Interviewer: How does a small protein grip a surface where greasy and aromatic side chains lie among charges and exposed backbone? That is the problem posed by this site on a DUF2487 family protein from Bacillaceae.

The target sequence is: MKWNVKDVELFIREKEYVDTALIPLLPVDFGANMKRAAEQGEFIQLLSMHLERQFKGRLVLLPSITYLQEPEVEGEILSSWRVQAKEGGFSHVFFLTADKRWNSLGEEELGSFFYVPSIPLEHMEEQYKHAAMEDQLKSLIPKMIKNWG

The starting 74-residue minibinder is: RFSPYRLRHEIERLFIEHGAEPDIEFYPILYGPDLDSPEALERFYRKIIRIFEERGLDTDELERLFRRAREEMQ

Computed backbone of the complex, before any changes:
């Protein structure tokens, strides 16, 4: 499921069986790391689409949360998202990130922050992009299964 | 009424109740396919029954779930 009116109406009817919110985290940087932040964002958006396709029966892909390059400052916002999403019927709230700095903030809730190191997509032919995303899913899915319990 | 979400949930419960551990092979087959036609339901059935058989799991309850799902989809 995705975040649109049709799928939200479906979620409301099926929320006993659709229990996971997937929230991509998109870095924004206006300094020396501007290109790296954009590369990480493109990678995470593409990966999140592939992940939703494989789990459209169990998860809702929410709109991405953008952040500046200070995860320690942004953690309170994500905590509010987690609390409100859980109150809204999502037993599991998964943040997807290519920024390893989130790992230190989510250690006790490993299933809340899923880290995947980014791959530069600009140098890949389209056919290799698909295979690369599928390879990343193979490493990510076991961590999701562990979090589901 | 036919609910693909309920059907997937019940299949997962049966898989676990029979002592199997859901893994990287099982979950994408369970949650990935669209179940919006009788043809899609039959393709899904074949994939699910194959996994149960390959894992040596009893299929009697699974067959009953799919009979009910076919009836509900009419």
């Amino acid at each position: 499921m995705k975040w649109n009116v049709k799928d939200v109406e479906l979620f409301i009817r099926e929320k006993e069986y659709v229990d996971t919110a997937l929230i991509p985290l998109l870095p924004v940087d206006f300094g020396a790391n501007m290109k790296r932040a954009a590369e990480q964002g493109e990678f995470i958006q593409l990966l999140s689409m592939h992940l939703e396709r494989q789990f459209k029966g169990r998860l809702v892909l929410l709109p991405s949360i953008t952040y500046l390059q200070e995860p320690e400052v942004e953690g309170e916002i994500l905590s509010s998202w987690r609390v409100q999403a859980k109150e809204g019927g999502f037993s599991h709230v998964f943040f997807l990130t290519a920024d390893k700095r989130w790992n230190s903030l989510g250690e006790e809730e490993l299933g809340s922050f899923f880290y995947v190191p980014s791959i530069p997509l600009e140098h890949m032919e389209e056919q290799y992009k698909h295979a690369a995303m599928e390879d990343q899913l193979k490493s990510l899915i076991p961590k999701m299964i562990k979090n589901w319990g | 009424r036919f609910s693909p979400y309920r059907l997937r949930h019940e299949i997962e419960r049966l898989f676990i109740e029979h002592g199997a551990e859901p893994d990287i092979e099982f979950y994408p087959i369970l949650y990935g396919p669209d179940l919006d036609s009788p043809e899609a339901l039959e393709r899904f059935y074949r994939k699910i029954i194959r996994i149960f058989e390959e894992r040596g799991l009893d299929t009697d309850e699974l067959e009953r779930l799919f009979r009910r799902a076919r009836e509900e989809m009419q």

Designer: It has to cover the nonpolar parts while leaving polar groups with a partner or access to water. Every structure and binding verdict here is a computed prediction, untested by experiment.

Interviewer: Take the binder substitution Asp58Ser. Is that a stronger binder, a weaker one, or no change?

Designer: No change is predicted. Neither side chain at this loop position keeps contact with the target. Elsewhere, binder Asp34 loses its salt bridge and packing with target Lys56, and binder Ile24 slips off target Pro142, at no evident cost. The starting design remains the incumbent, our best so far.

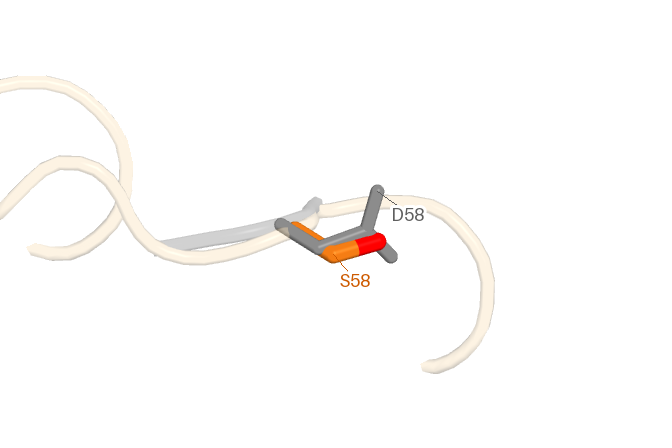
Asp58Ser has no target residue near enough to draw; close-ups show the old side chain gray, the new one orange and target residues blue. Dashes in these pictures mark polar contacts in a single prediction; the text counts only contacts that most of the models share.

Interviewer: What is your verdict on His9Phe?

Designer: Neutral; predicted binding is flat. Either ring, projecting from the binder's first helix, rests against target Tyr17, so phenylalanine seems to repeat what histidine already does.

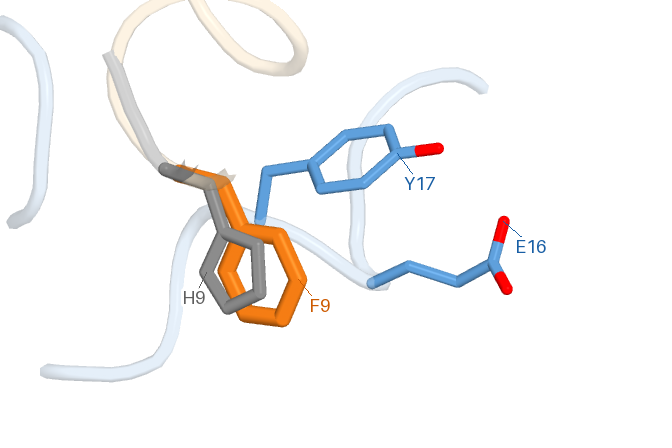
His9Phe is shown with target Glu16 and Tyr17.

Interviewer: Would Asp34Tyr hold the target more firmly?

Designer: No, about as firmly in the model. Tyrosine in this loop still lies against target Lys56 but cannot form aspartate's salt bridge. Binder Pro28 also settles against target Gln54, with no net benefit.

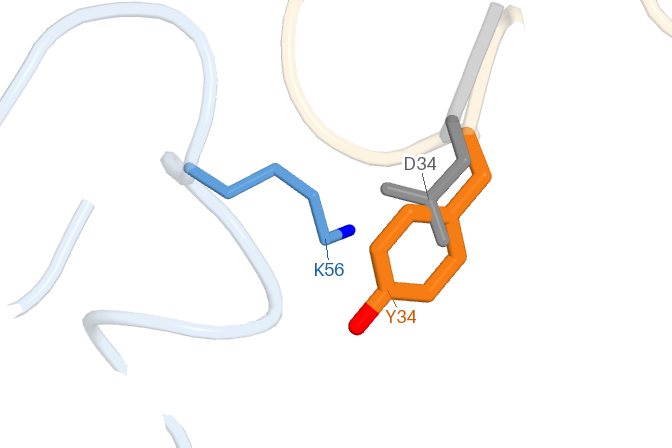
Asp34Tyr is shown beside target Lys56.

Interviewer: Is Pro28Thr a gain or a loss?

Designer: A predicted wash. In the binder's second helix, proline grazes target Gln54, Phe55 and Ile141, while threonine grazes only Gln54 and Ile141. Backbone hydrogen bonds from binder Tyr31 and Gly32 to target Gly57 and Gln54 disappear, as does binder Arg8's contact with Gly57. The contacts don't explain why this is tolerated.

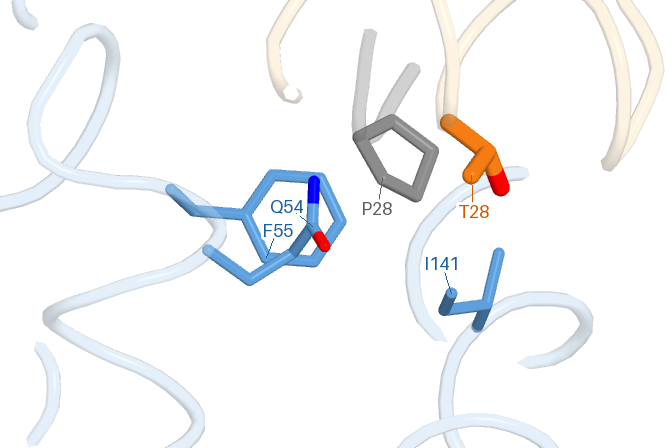
Pro28Thr appears with target Gln54, Phe55 and Ile141.

Interviewer: Better, worse or a tie for Ile24Leu?

Designer: A computed tie. Both isomers reach from a binder loop to target Lys138, Ile141 and Pro142, suggesting that this patch accepts either branching pattern.

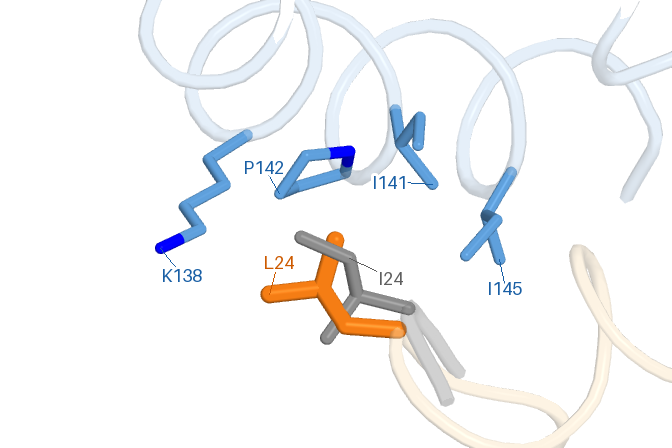
Ile24Leu is drawn with target Lys138, Ile141, Pro142 and Ile145.

Interviewer: Where does Tyr5Trp fall: stronger, weaker or unchanged?

Designer: Weaker, by prediction. From the first helix, tyrosine nestles among target Met1, Leu10, Glu14, Tyr17, Val18 and Gly57. Tryptophan touches the same residues, so the contacts alone give no reason; its larger ring may fit less comfortably. Tyrosine stays.

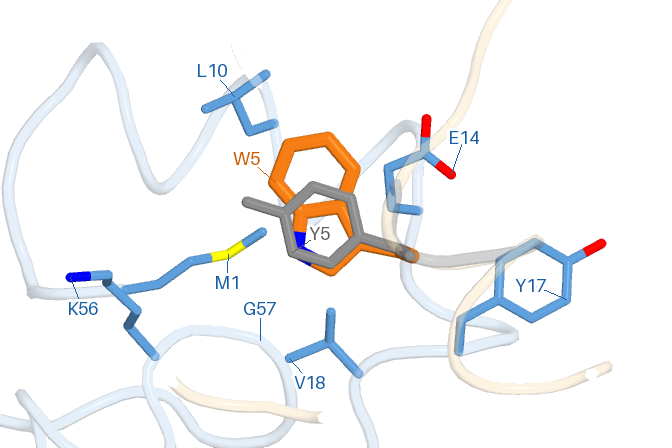
Tyr5Trp is shown among target Met1, Leu10, Glu14, Tyr17, Val18, Lys56 and Gly57.

Interviewer: How do you judge Asp34Gln?

Designer: Neutral for modelled binding. Uncharged glutamine gives up the salt bridge and only brushes target Lys56, whose backbone gains a hydrogen bond with that of binder Tyr31. The charge pair looks dispensable.

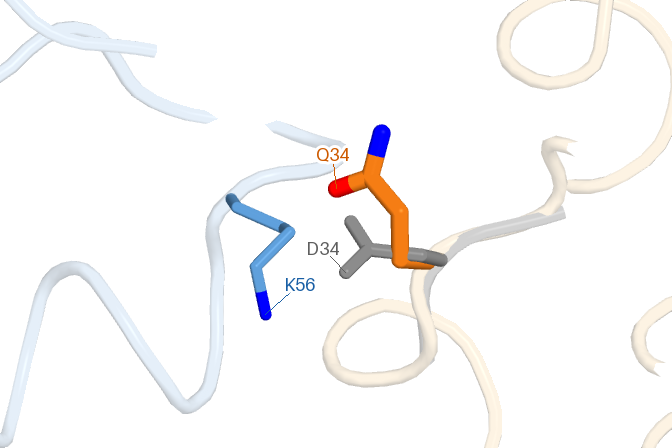
Asp34Gln appears next to target Lys56.

Interviewer: Would the Ser3Tyr mutant grip more tightly?

Designer: No, its expected grip is about the same. Serine, in the binder's opening loop, hydrogen-bonds to target Glu14, whereas tyrosine finds no lasting partner. Target Lys56 meanwhile trades a hydrogen bond with binder Gly32's backbone for one with Tyr31's.

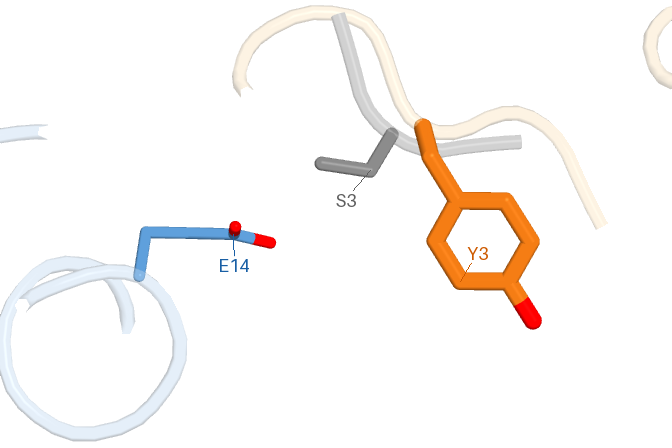
Ser3Tyr is drawn with target Glu14.

Interviewer: Does Asp34Glu gain or lose anything?

Designer: Seemingly neither, going by the prediction. Glutamate keeps the negative charge and still touches target Lys56, yet the salt bridge goes, perhaps because the longer side chain places its carboxylate differently.

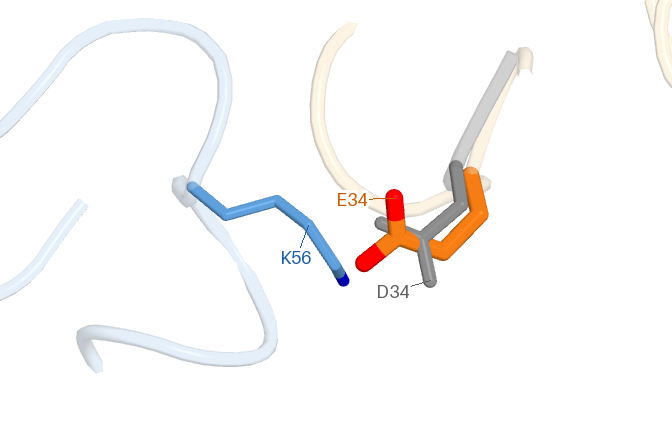
Asp34Glu is shown alongside target Lys56.

Interviewer: Tag Asp34Asn as better, worse or a tie.

Designer: A tie in predicted binding. Asparagine, close to aspartate in size, stays against target Lys56 without the salt bridge, and binder Tyr31 gains its backbone bond to that lysine. Water competes for surface charges, which may be why the bridge counts for little. The starting design is still the incumbent.

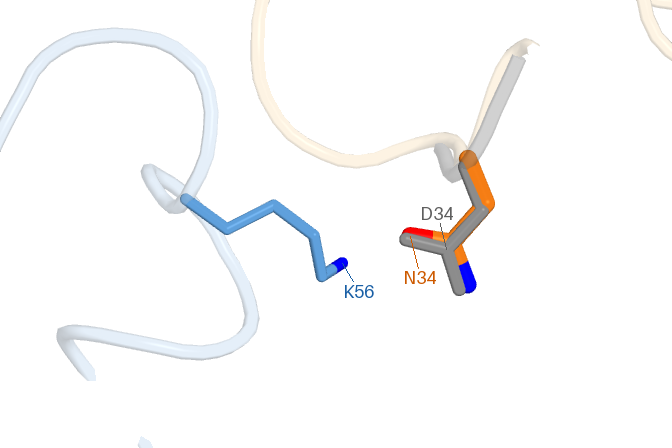
Asp34Asn is pictured with target Lys56.

Interviewer: Is Ser3Thr stronger, weaker or no different?

Designer: Stronger in the model, and it becomes the incumbent. Threonine keeps the hydrogen bond to target Glu14 and also presses against that residue, so its extra methyl group plausibly adds packing without sacrificing the hydroxyl. Binder Pro28 now meets target Gln54, and binder Tyr31 replaces Gly32 in bonding to target Lys56, though each of those shifts also occurs in neutral mutants.

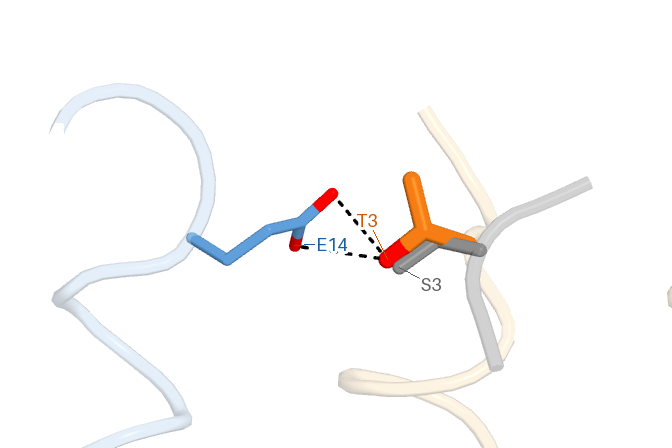
Ser3Thr appears beside target Glu14.

Interviewer: With Thr3 carried forward, what verdict does Ile16Lys get?

Designer: Neutral; computed binding holds level. Isoleucine in the first helix has no steady partner, while lysine reaches the backbone of the target's terminal Gly149 with a hydrogen bond. Binder Tyr27 loses touch with target Phe55, and the substitution is not kept.

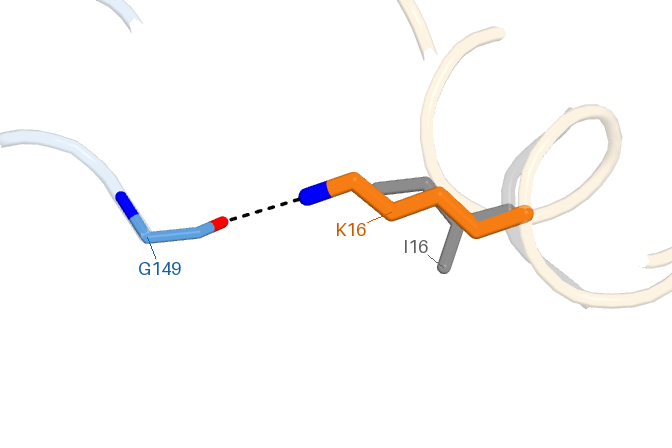
Ile16Lys is shown with target Gly149.

Interviewer: Would Pro28His give a firmer hold?

Designer: No, a far less firm one is predicted. Proline rests on target Gln54; histidine leans on Ile141 as well, and binder Tyr27 parts from target Phe55. That separation also accompanies the neutral Ile16Lys, so it is an unlikely explanation alone. Since the smaller threonine is tolerated in the starting design, I infer that a bulky polar ring suits this partly greasy spot poorly.

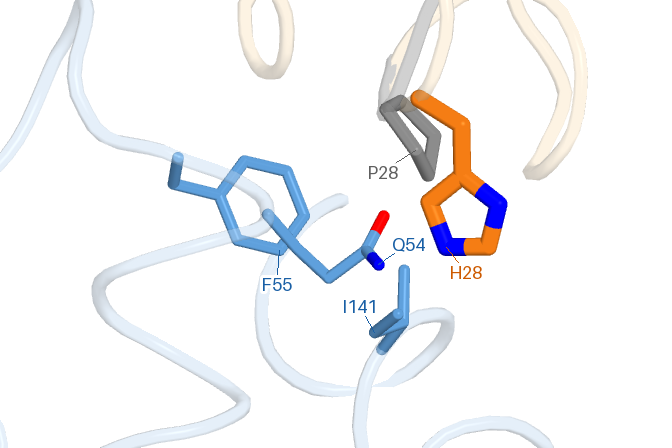
Pro28His is drawn with target Gln54, Phe55 and Ile141.

Interviewer: Do you see Tyr5Asn as a gain or a loss?

Designer: A predicted loss. Asparagine hydrogen-bonds to target Glu14 and still touches it, Val18 and Gly57, but no longer reaches Met1, Leu10 or Tyr17. Taken with tryptophan, this suggests a pocket that needs filling by something of tyrosine's size and shape.

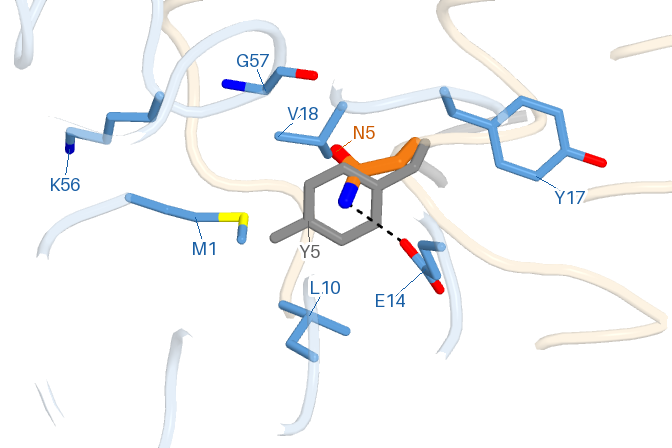
Tyr5Asn appears among target Met1, Leu10, Glu14, Tyr17, Val18, Lys56 and Gly57.

Interviewer: Is the Tyr31Phe mutant better, worse or tied?

Designer: Tied, as modelled. Either ring on the second helix lies against target Phe55, Gly57 and Arg58, with backbone bonds to Lys56 and Gly57 intact, so the hydroxyl seems unnecessary. Binder Tyr27 and Pro28 lose their respective contacts with target Phe55 and Gln54. The incumbent stands.

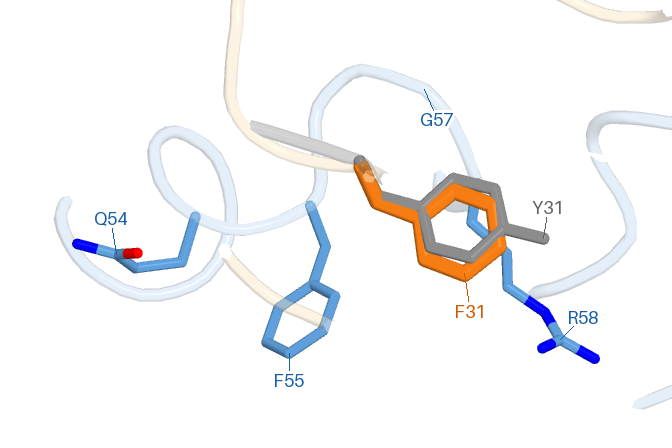
Tyr31Phe is shown with target Gln54, Phe55, Gly57 and Arg58.

Interviewer: Sort Tyr27Met: stronger, weaker or no change?

Designer: A stronger predicted binder, and the new incumbent. In the preceding incumbent, this second-helix tyrosine touches target Phe55 and Ile145; methionine engages those and Trp148. A flexible nonpolar chain may mould to this hydrophobic patch better than a rigid ring. Binder His9 also gains contact with target Arg58, and binder Pro28 with target Phe55.

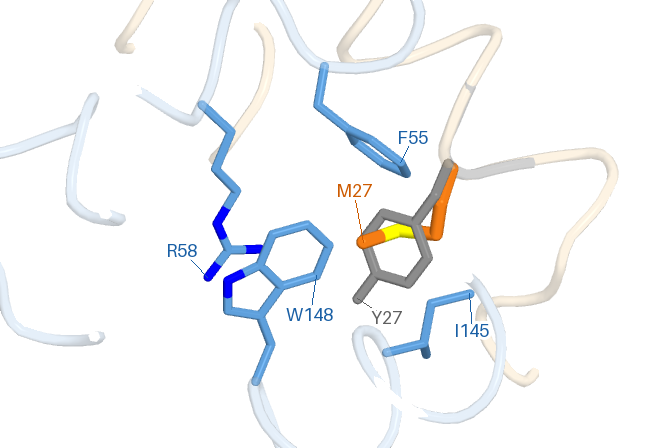
Tyr27Met is drawn with target Phe55, Arg58, Ile145 and Trp148.

Interviewer: With Thr3 and Met27 in place, what is the verdict on His9Phe?

Designer: Neutral again for predicted binding. Histidine now touches target Tyr17 and Arg58 and hydrogen-bonds to Tyr17's backbone. Phenylalanine keeps only the packing against Tyr17, and binder Pro28 leaves target Gln54. The contacts don't reveal why that costs so little. Histidine stays.

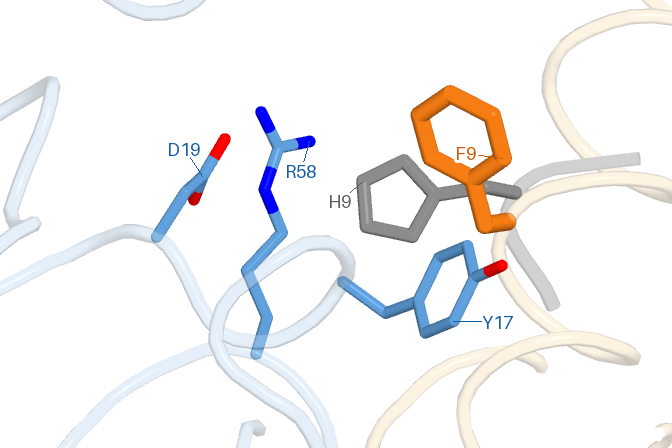
His9Phe appears with target Tyr17, Asp19 and Arg58.

Interviewer: Which design comes out best overall?

Designer: The one carrying Ser3Thr and Tyr27Met. Its interface is confidently modelled, and its predicted binding is far better than the starting design's.

Its sequence is: RFTPYRLRHEIERLFIEHGAEPDIEFMPILYGPDLDSPEALERFYRKIIRIFEERGLDTDELERLFRRAREEMQ

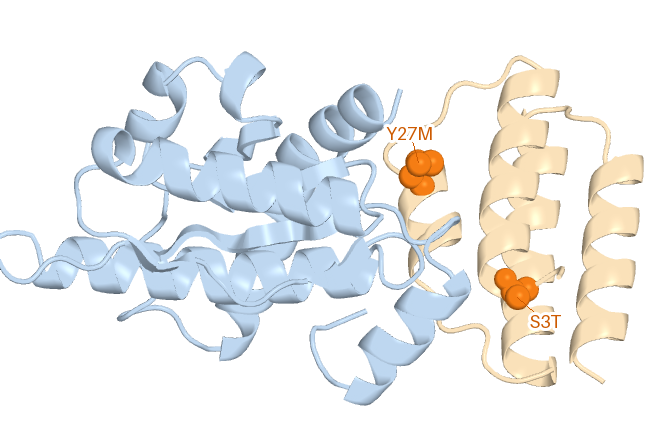
The final complex shows the target in pale blue and the binder in pale orange, with the Ser3Thr and Tyr27Met side chains as orange spheres.

Interviewer: So what does this target want from a binder?

Designer: The predictions favour well-fitted side chains on two patches. On one, binder Tyr5 fills the pocket around target Leu10, Tyr17 and Val18, while Thr3 offers target Glu14 both a hydroxyl and packing. On the other, flexible, nonpolar binder Met27 covers target Phe55, Ile145 and Trp148, with isoleucine or leucine at binder position 24 alongside.

Between them, the favoured design has a ring at binder position 9 against target Tyr17, another at 31 against target Phe55 and Arg58, and backbone hydrogen bonds to the target's Gln54 to Gly57 stretch. Binder Glu12 pairs with target Arg58, though no mutant tests its worth, and the charge at binder position 34 appears optional. The predictions argue against swapping binder Tyr5 for something as large as tryptophan or as small and polar as asparagine, and most strongly against histidine at binder position 28, where they favour a compact residue.